# Nanobody changes against a Zixibacteria VOC protein

The target was a VOC domain-containing protein from unclassified candidate division Zixibacteria, possibly just one domain of it. Its site spanned strand residues including Glu8, Tyr32, Gln36, Val39 and Lys41, helical Glu34 and Met35, and loops carrying Cys5, His6 and Asp53.

Target sequence: MNGFCHIEIPCTDLKRISKFYNSVFSWESKEYPEMQYIVFKAPEGVSGGFSKDLKAAPKGTGPLMHIMVNDIEAYFKKIEASGGKTVRPKTAIPGIGHYGVFSDTEGNEIAMFTPQM

Starting nanobody (VHH): QVQLVESGGGPVEAGGSLRLSCAASGRITSNYFLAWFRQAPGKEREFLSVLRLRSGRASIADSVKGRFTMSRDPAKITVYLQMNGLKPEDTAVYYCAAISLSELGDFSDWRDLADWGQGTQVTVSS

The predicted pose of the binder on its target:
Amino acid sequence: MNGFCHIEIPCTDLKRISKFYNSVFSWESKEYPEMQYIVFKAPEGVSGGFSKDLKAAPKGTGPLMHIMVNDIEAYFKKIEASGGKTVRPKTAIPGIGHYGVFSDTEGNEIAMFTPQM
Amino acid sequence: QVQLVESGGGPVEAGGSLRLSCAASGRITSNYFLAWFRQAPGKEREFLSVLRLRSGRASIADSVKGRFTMSRDPAKITVYLQMNGLKPEDTAVYYCAAISLSELGDFSDWRDLADWGQGTQVTVSS
């Protein structure tokens, strides 16, 4: 109760955005053609959907979701190869870990985080 | 948990129009899609249209595109099916269905998880 139960990522092209997240982060998905909607599952965490009813937030605004990754630099290479962009390169958070920000193929800005062990 | 009540059916002459309503109540949220189906005697339920409650975005099946439109009342949890140019082949029981997006996280067939109304009869005479 009182937790996130569904995450929506804005898109205009359902197949393109689902392919990006599958190629980079191994998210699986199912298309519901009548609904013009794709539901996705990340390997961990809450499931969600790619929604044509939302627009990407203006750059530097909106909530910033963080995806846990084990190697931010390696994921930036995958992101760039898959049509995304580096927005903020790997940046230290002293005592905590590192983060970085990418833009997906629809312009959504999403962070990646690696905790310091 | 979601209750759906269809209304607005009845007899109509070929070429005529009807507007069906589906009033939703219970544990319904903005993450819901509402849909219209119909079932003619001896046939399986046929998908007609679906609408996302949060946005009002609707899709219409090709078989009725141009004649049927789906809409909502943003002040109420009510959706409508406007049916124009009715033909005898449109005679059927018309059903409203509701499905939550959060229940689809396991990739189930949404028809298996939907809540259904009791239906309203539409009879188109020649």

Every complex described here was modeled, and every binding outcome is a prediction from those models, not a measurement. Numbering is sequential along each chain, not by an antibody scheme. Each design changed the reference, the best nanobody up to that point, initially the starting sequence.

## CDR2 and CDR3 around Asp53, Lys41 and Tyr32

The modeled complex suggested that R57W/D106E left binding about the same. In CDR2, the binder's Arg57 had formed a salt bridge with target Asp53. Tryptophan packed on target Gln36 and Asp53 instead, while binder Arg54 gained a bridge to Asp53, perhaps compensating. CDR3 position 106 only grazed target Lys41 with either acid.

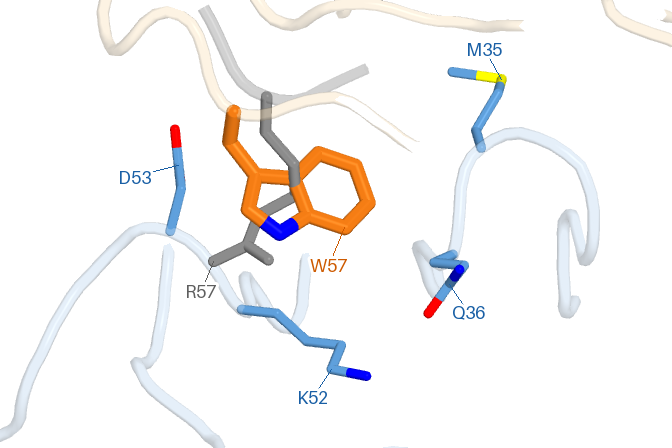
R57W near target Met35, Gln36, Lys52 and Asp53, with the old side chain gray, the new one orange and target residues blue. Each close-up shows one of several predicted models, with close polar atoms joined by dashes; the description keeps to bonds found in a majority of the models.

For G105S/D106E, the predicted call was no real change in binding. Like glycine, serine at CDR3 position 105 only brushed target Val39, Lys41 and Ser47, and binder Glu106 stayed peripheral. A new backbone hydrogen bond from binder Leu104 to target Tyr32 brought no evident benefit.

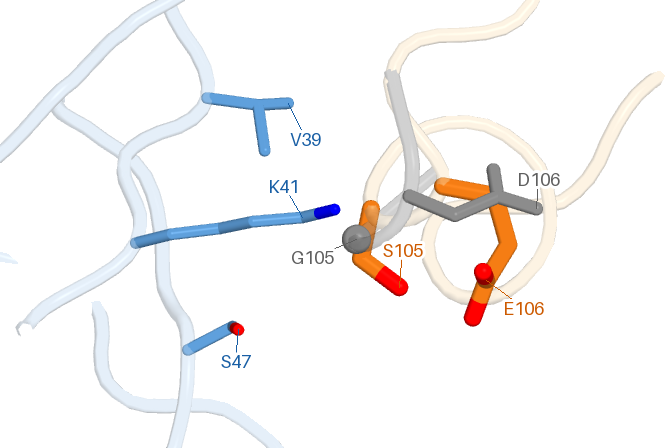
G105S/D106E near target Val39, Lys41 and Ser47.

In the computational screen, S55N/L104I was predicted to leave binding essentially unchanged. Asparagine in CDR2 kept serine's hydrogen bond to target Asp53, though not its packing. Isoleucine in CDR3 still packed on target Tyr32 and Val39 but lost Met35. Similar chemistry appeared sufficient at both positions.

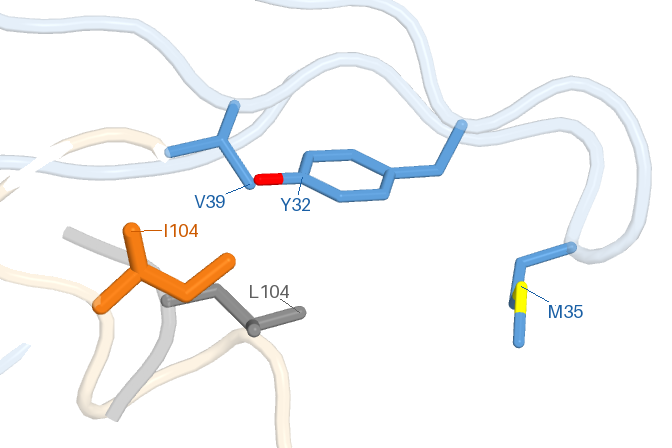
L104I near target Tyr32, Met35 and Val39.

If tested, S55R/S108P would be expected to come out level with the reference. Binder Arg55 packed on target Asp53 without serine's hydrogen bond, and binder Arg57 lost its contacts there. Proline in CDR3 kept the backbone hydrogen bond to target Tyr32 and added one to Lys30, so gains and losses may have balanced.

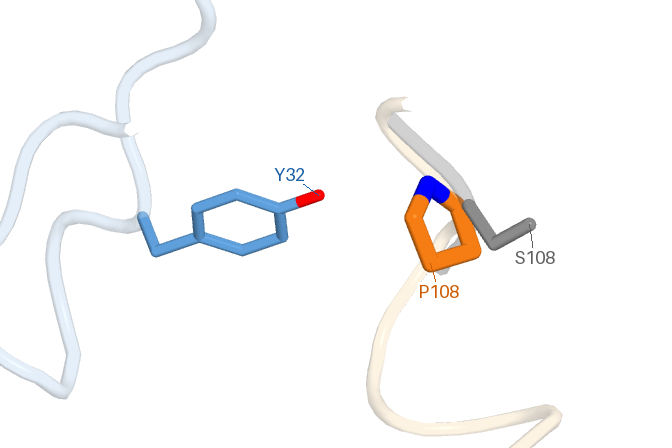
S108P near target Tyr32.

Modeling suggested that S55H/L101H loosened binding. Binder Ser55 had hydrogen-bonded to target Asp53, and CDR3 Leu101 had packed on target His6 and Tyr37. No reliable pose emerged to explain the loss. Since position 55 had tolerated other residues, the more polar replacement for Leu101 was a plausible but unproven cause. The starting sequence remained the reference.

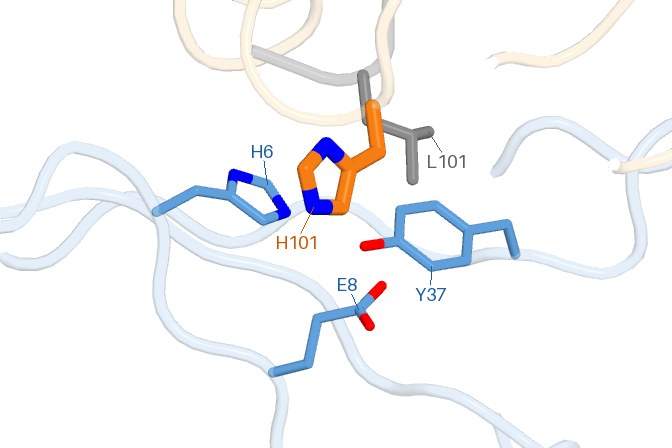
L101H near target His6, Glu8 and Tyr37.

## The Gln36 and His6 surfaces

The prediction for S59N/L113I was enhanced binding, and it became the reference. CDR2 Ser59 had scarcely reached the target, whereas the longer asparagine hydrogen-bonded to target Gln36 and the Glu34 backbone and packed on Gln36. CDR3 position 113 made no lasting contact either way. The contacts pointed to the asparagine, though neither change was tried alone.

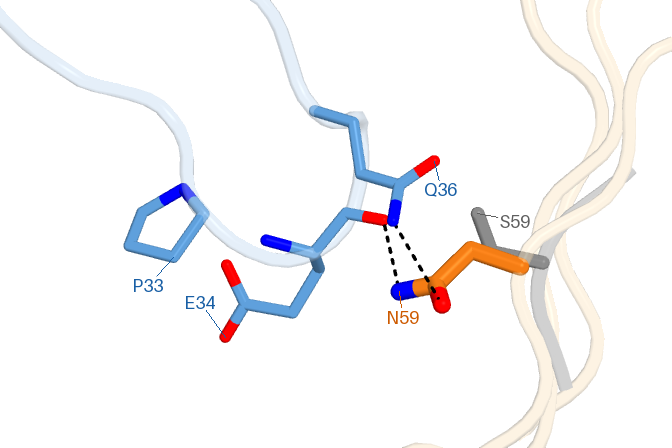
S59N near target Pro33, Glu34 and Gln36.

N59K/S108D was predicted in the screen to weaken binding. The binder's lysine packed on target Glu34 but lost asparagine's hydrogen bonds, and its aspartate lost the backbone bond to target Tyr32. The whole pose shifted, making the two effects hard to separate.

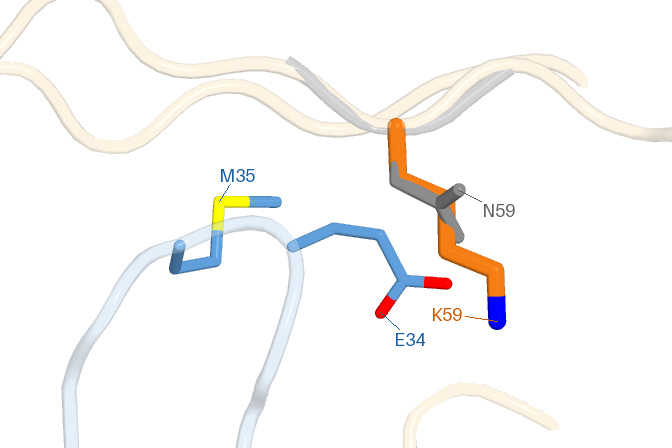
N59K near target Glu34 and Met35, with the old binder laid onto the new pose.

In a test, R57W/G105R should finish ahead of the reference, according to the model, and both changes were carried forward. Binder Trp57 traded arginine's hydrogen bonds and salt bridge for packing on target Gln36, Lys52 and Asp53, while binder Arg54 again picked up Asp53. Binder Arg105 reached where glycine could not, hydrogen-bonding to the target's Cys5 backbone and packing on His6. R57W had been neutral alongside D106E, which hinted that Arg105 mattered, but the backgrounds differed.

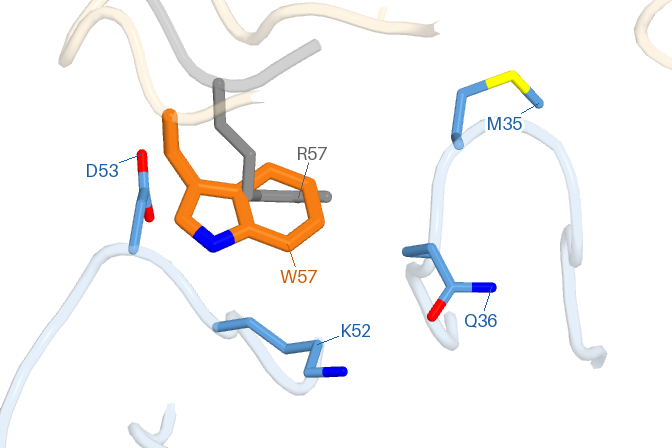
R57W near target Met35, Gln36, Lys52 and Asp53.

## The acidic patch at Glu8 and Asp53

The modeled complex indicated that R54Y/I99Y loosened binding relative to the new reference. CDR2 Arg54 had bridged to target Glu8 and Asp53, while tyrosine held no stable contact. CDR3 position 99 packed on target Met35 with either residue, so the missing positive charge was the likelier cause.

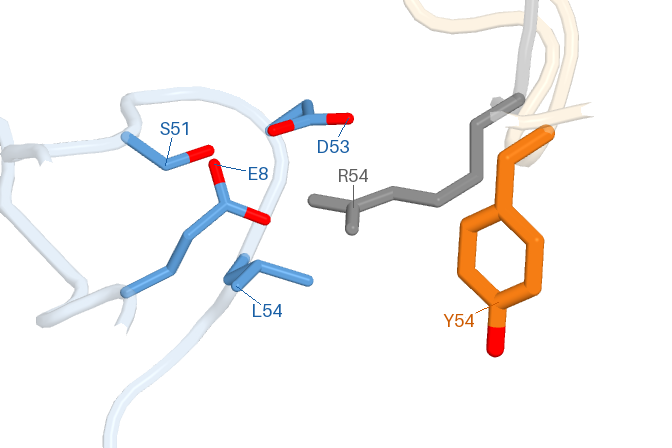
R54Y near target Glu8, Ser51, Asp53 and Leu54.

For R52Y/R54L, the predicted call was greatly reduced binding. These CDR2 arginines had each bridged to target Glu8 and Asp53, and Arg52 had also hydrogen-bonded to target Ser51. The design gave no dependable pose, but its neutral replacements presumably left the acidic patch without a charged partner.

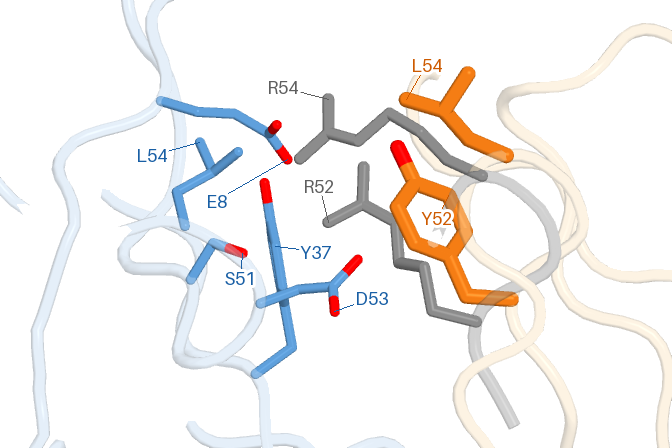
R52Y/R54L near target Glu8, Tyr37, Ser51, Asp53 and Leu54.

The screen predicted that F33L/R54T would weaken binding. Leucine in CDR1 kept phenylalanine's packing on target Met35 but no longer reached Tyr37. Binder Thr54, short and uncharged, lost the salt bridges to target Glu8 and Asp53. Either loss could have contributed.

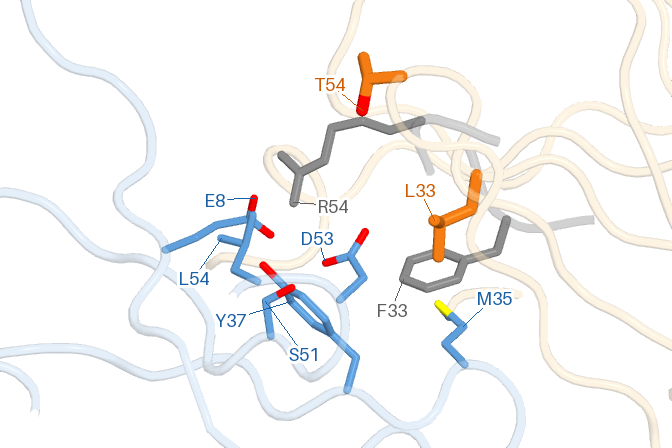
F33L/R54T near target Glu8, Met35, Tyr37, Ser51, Asp53 and Leu54.

If tested, R52D/N59Q would be expected to fall far behind the reference. The binder's aspartate replaced Arg52's salt bridges with a negative charge close to target Asp53, and repulsion probably explained much of the drop. Binder Gln59 packed on target Glu34, where asparagine had packed on Gln36.

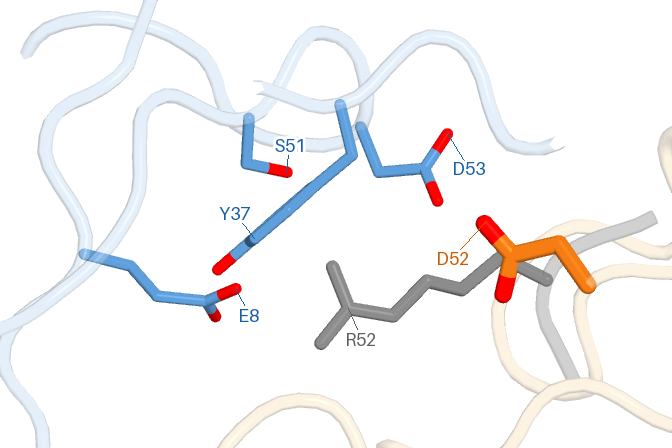
R52D near target Glu8, Tyr37, Ser51 and Asp53.

## From the Met35 helix to the Lys41 strand

Modeling suggested that N59S/D106E tightened binding, and it became the reference. Restoring the binder's original serine reduced packing on target Gln36 to a slight touch, and binder Glu106 only grazed target Lys41, as aspartate had. The contacts did not explain the gain.

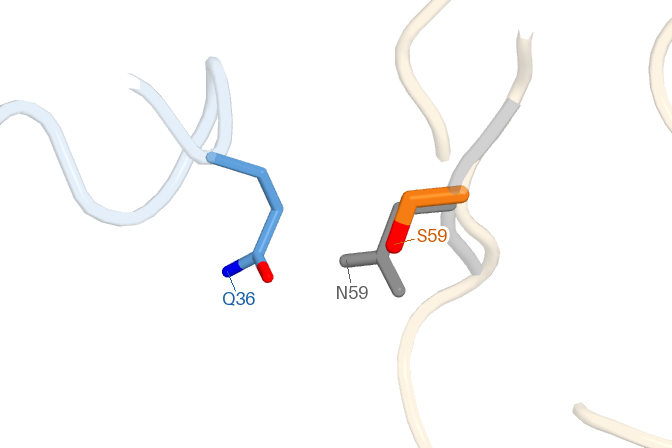
N59S near target Gln36.

The prediction for I99L/F107Y was reduced binding. Binder Leu99 lost isoleucine's packing on target Met35. CDR3 Phe107 had lain against target Ser29, Lys30, Val39 and Lys41, but tyrosine left that surface and only brushed Tyr32. Its added hydroxyl may have fitted poorly there, although the changes were not separated.

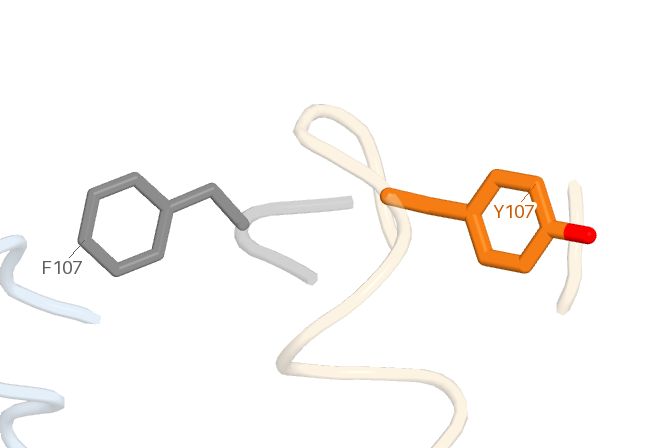
F107Y, with the old binder laid onto the new pose and no target residue close enough to draw.

In the screen, V50H/R105H was predicted to weaken binding. CDR2 Val50 had packed on target Glu34 and Met35, whereas histidine hydrogen-bonded to their backbones and packed on Met35 and Gln36. Binder His105 engaged target His6 and Ser47 but lost arginine's contacts with Cys5 and Val39. Binder Arg52 also lost its bridge to target Asp53, so the new hydrogen bonds apparently did not repay the disruption.

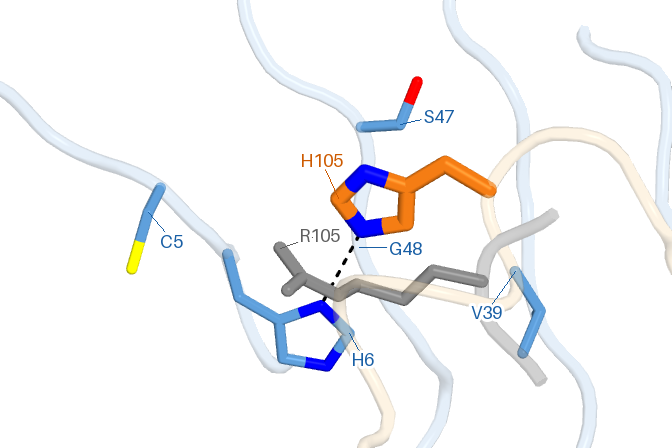
R105H near target Cys5, His6, Val39, Ser47 and Gly48.

In a test, W57R/F107S should land far behind the reference, according to the model. Binder Arg57 regained its salt bridge with target Asp53 as binder Arg54 lost its own. Binder Ser107 made backbone hydrogen bonds to target Lys30 and Tyr32 but none of phenylalanine's packing. Since Arg57 had been tolerated earlier, losing the ring was probably the larger cost.

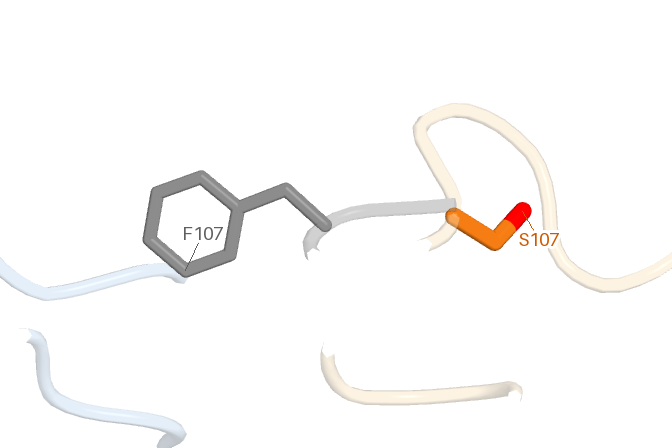
F107S, with the old binder laid onto the new pose and no target residue near enough to show.

## The final complex

The best design overall carried R57W/G105R/D106E/L113I. It was predicted to bind far better than the starting nanobody, with moderate confidence in the modeled interface.

Final sequence: QVQLVESGGGPVEAGGSLRLSCAASGRITSNYFLAWFRQAPGKEREFLSVLRLRSGWASIADSVKGRFTMSRDPAKITVYLQMNGLKPEDTAVYYCAAISLSELREFSDWRDIADWGQGTQVTVSS

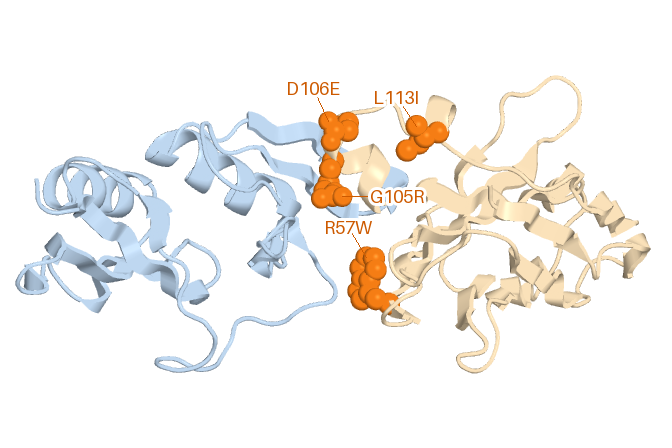
The whole final complex, with the target pale blue, the binder pale orange and side chains that differ from the start as orange spheres.

## What this target wants from a binder

The predictions favored arginines at binder positions 52 and 54, facing target Glu8 and Asp53, and phenylalanine at 107, against the strands carrying target Lys30 and Val39. They also favored the pairing of binder Trp57, packed by target Gln36 and Lys52, with binder Arg105, long enough to reach target Cys5 and His6.

In the final model, binder Phe33, Val50, Ile99, Leu104 and Trp110 formed a hydrophobic surround for target Met35. Binder Leu101 packed on target Tyr37, and binder Arg111 paired with target Glu34. Binder positions 55, 104 and 108 tolerated some substitutions, and the best residue at 59 seemed to depend on its background.

The predictions argued most strongly against designs that removed Arg52, whether for a neutral or an acidic residue, or that replaced Phe107 with a small polar one. They also disfavored designs with neutral residues at 54, tyrosine at 107, or histidines at 50 and 105 or at 55 and 101. Changes were always made in pairs, so each single-position preference remains an inference.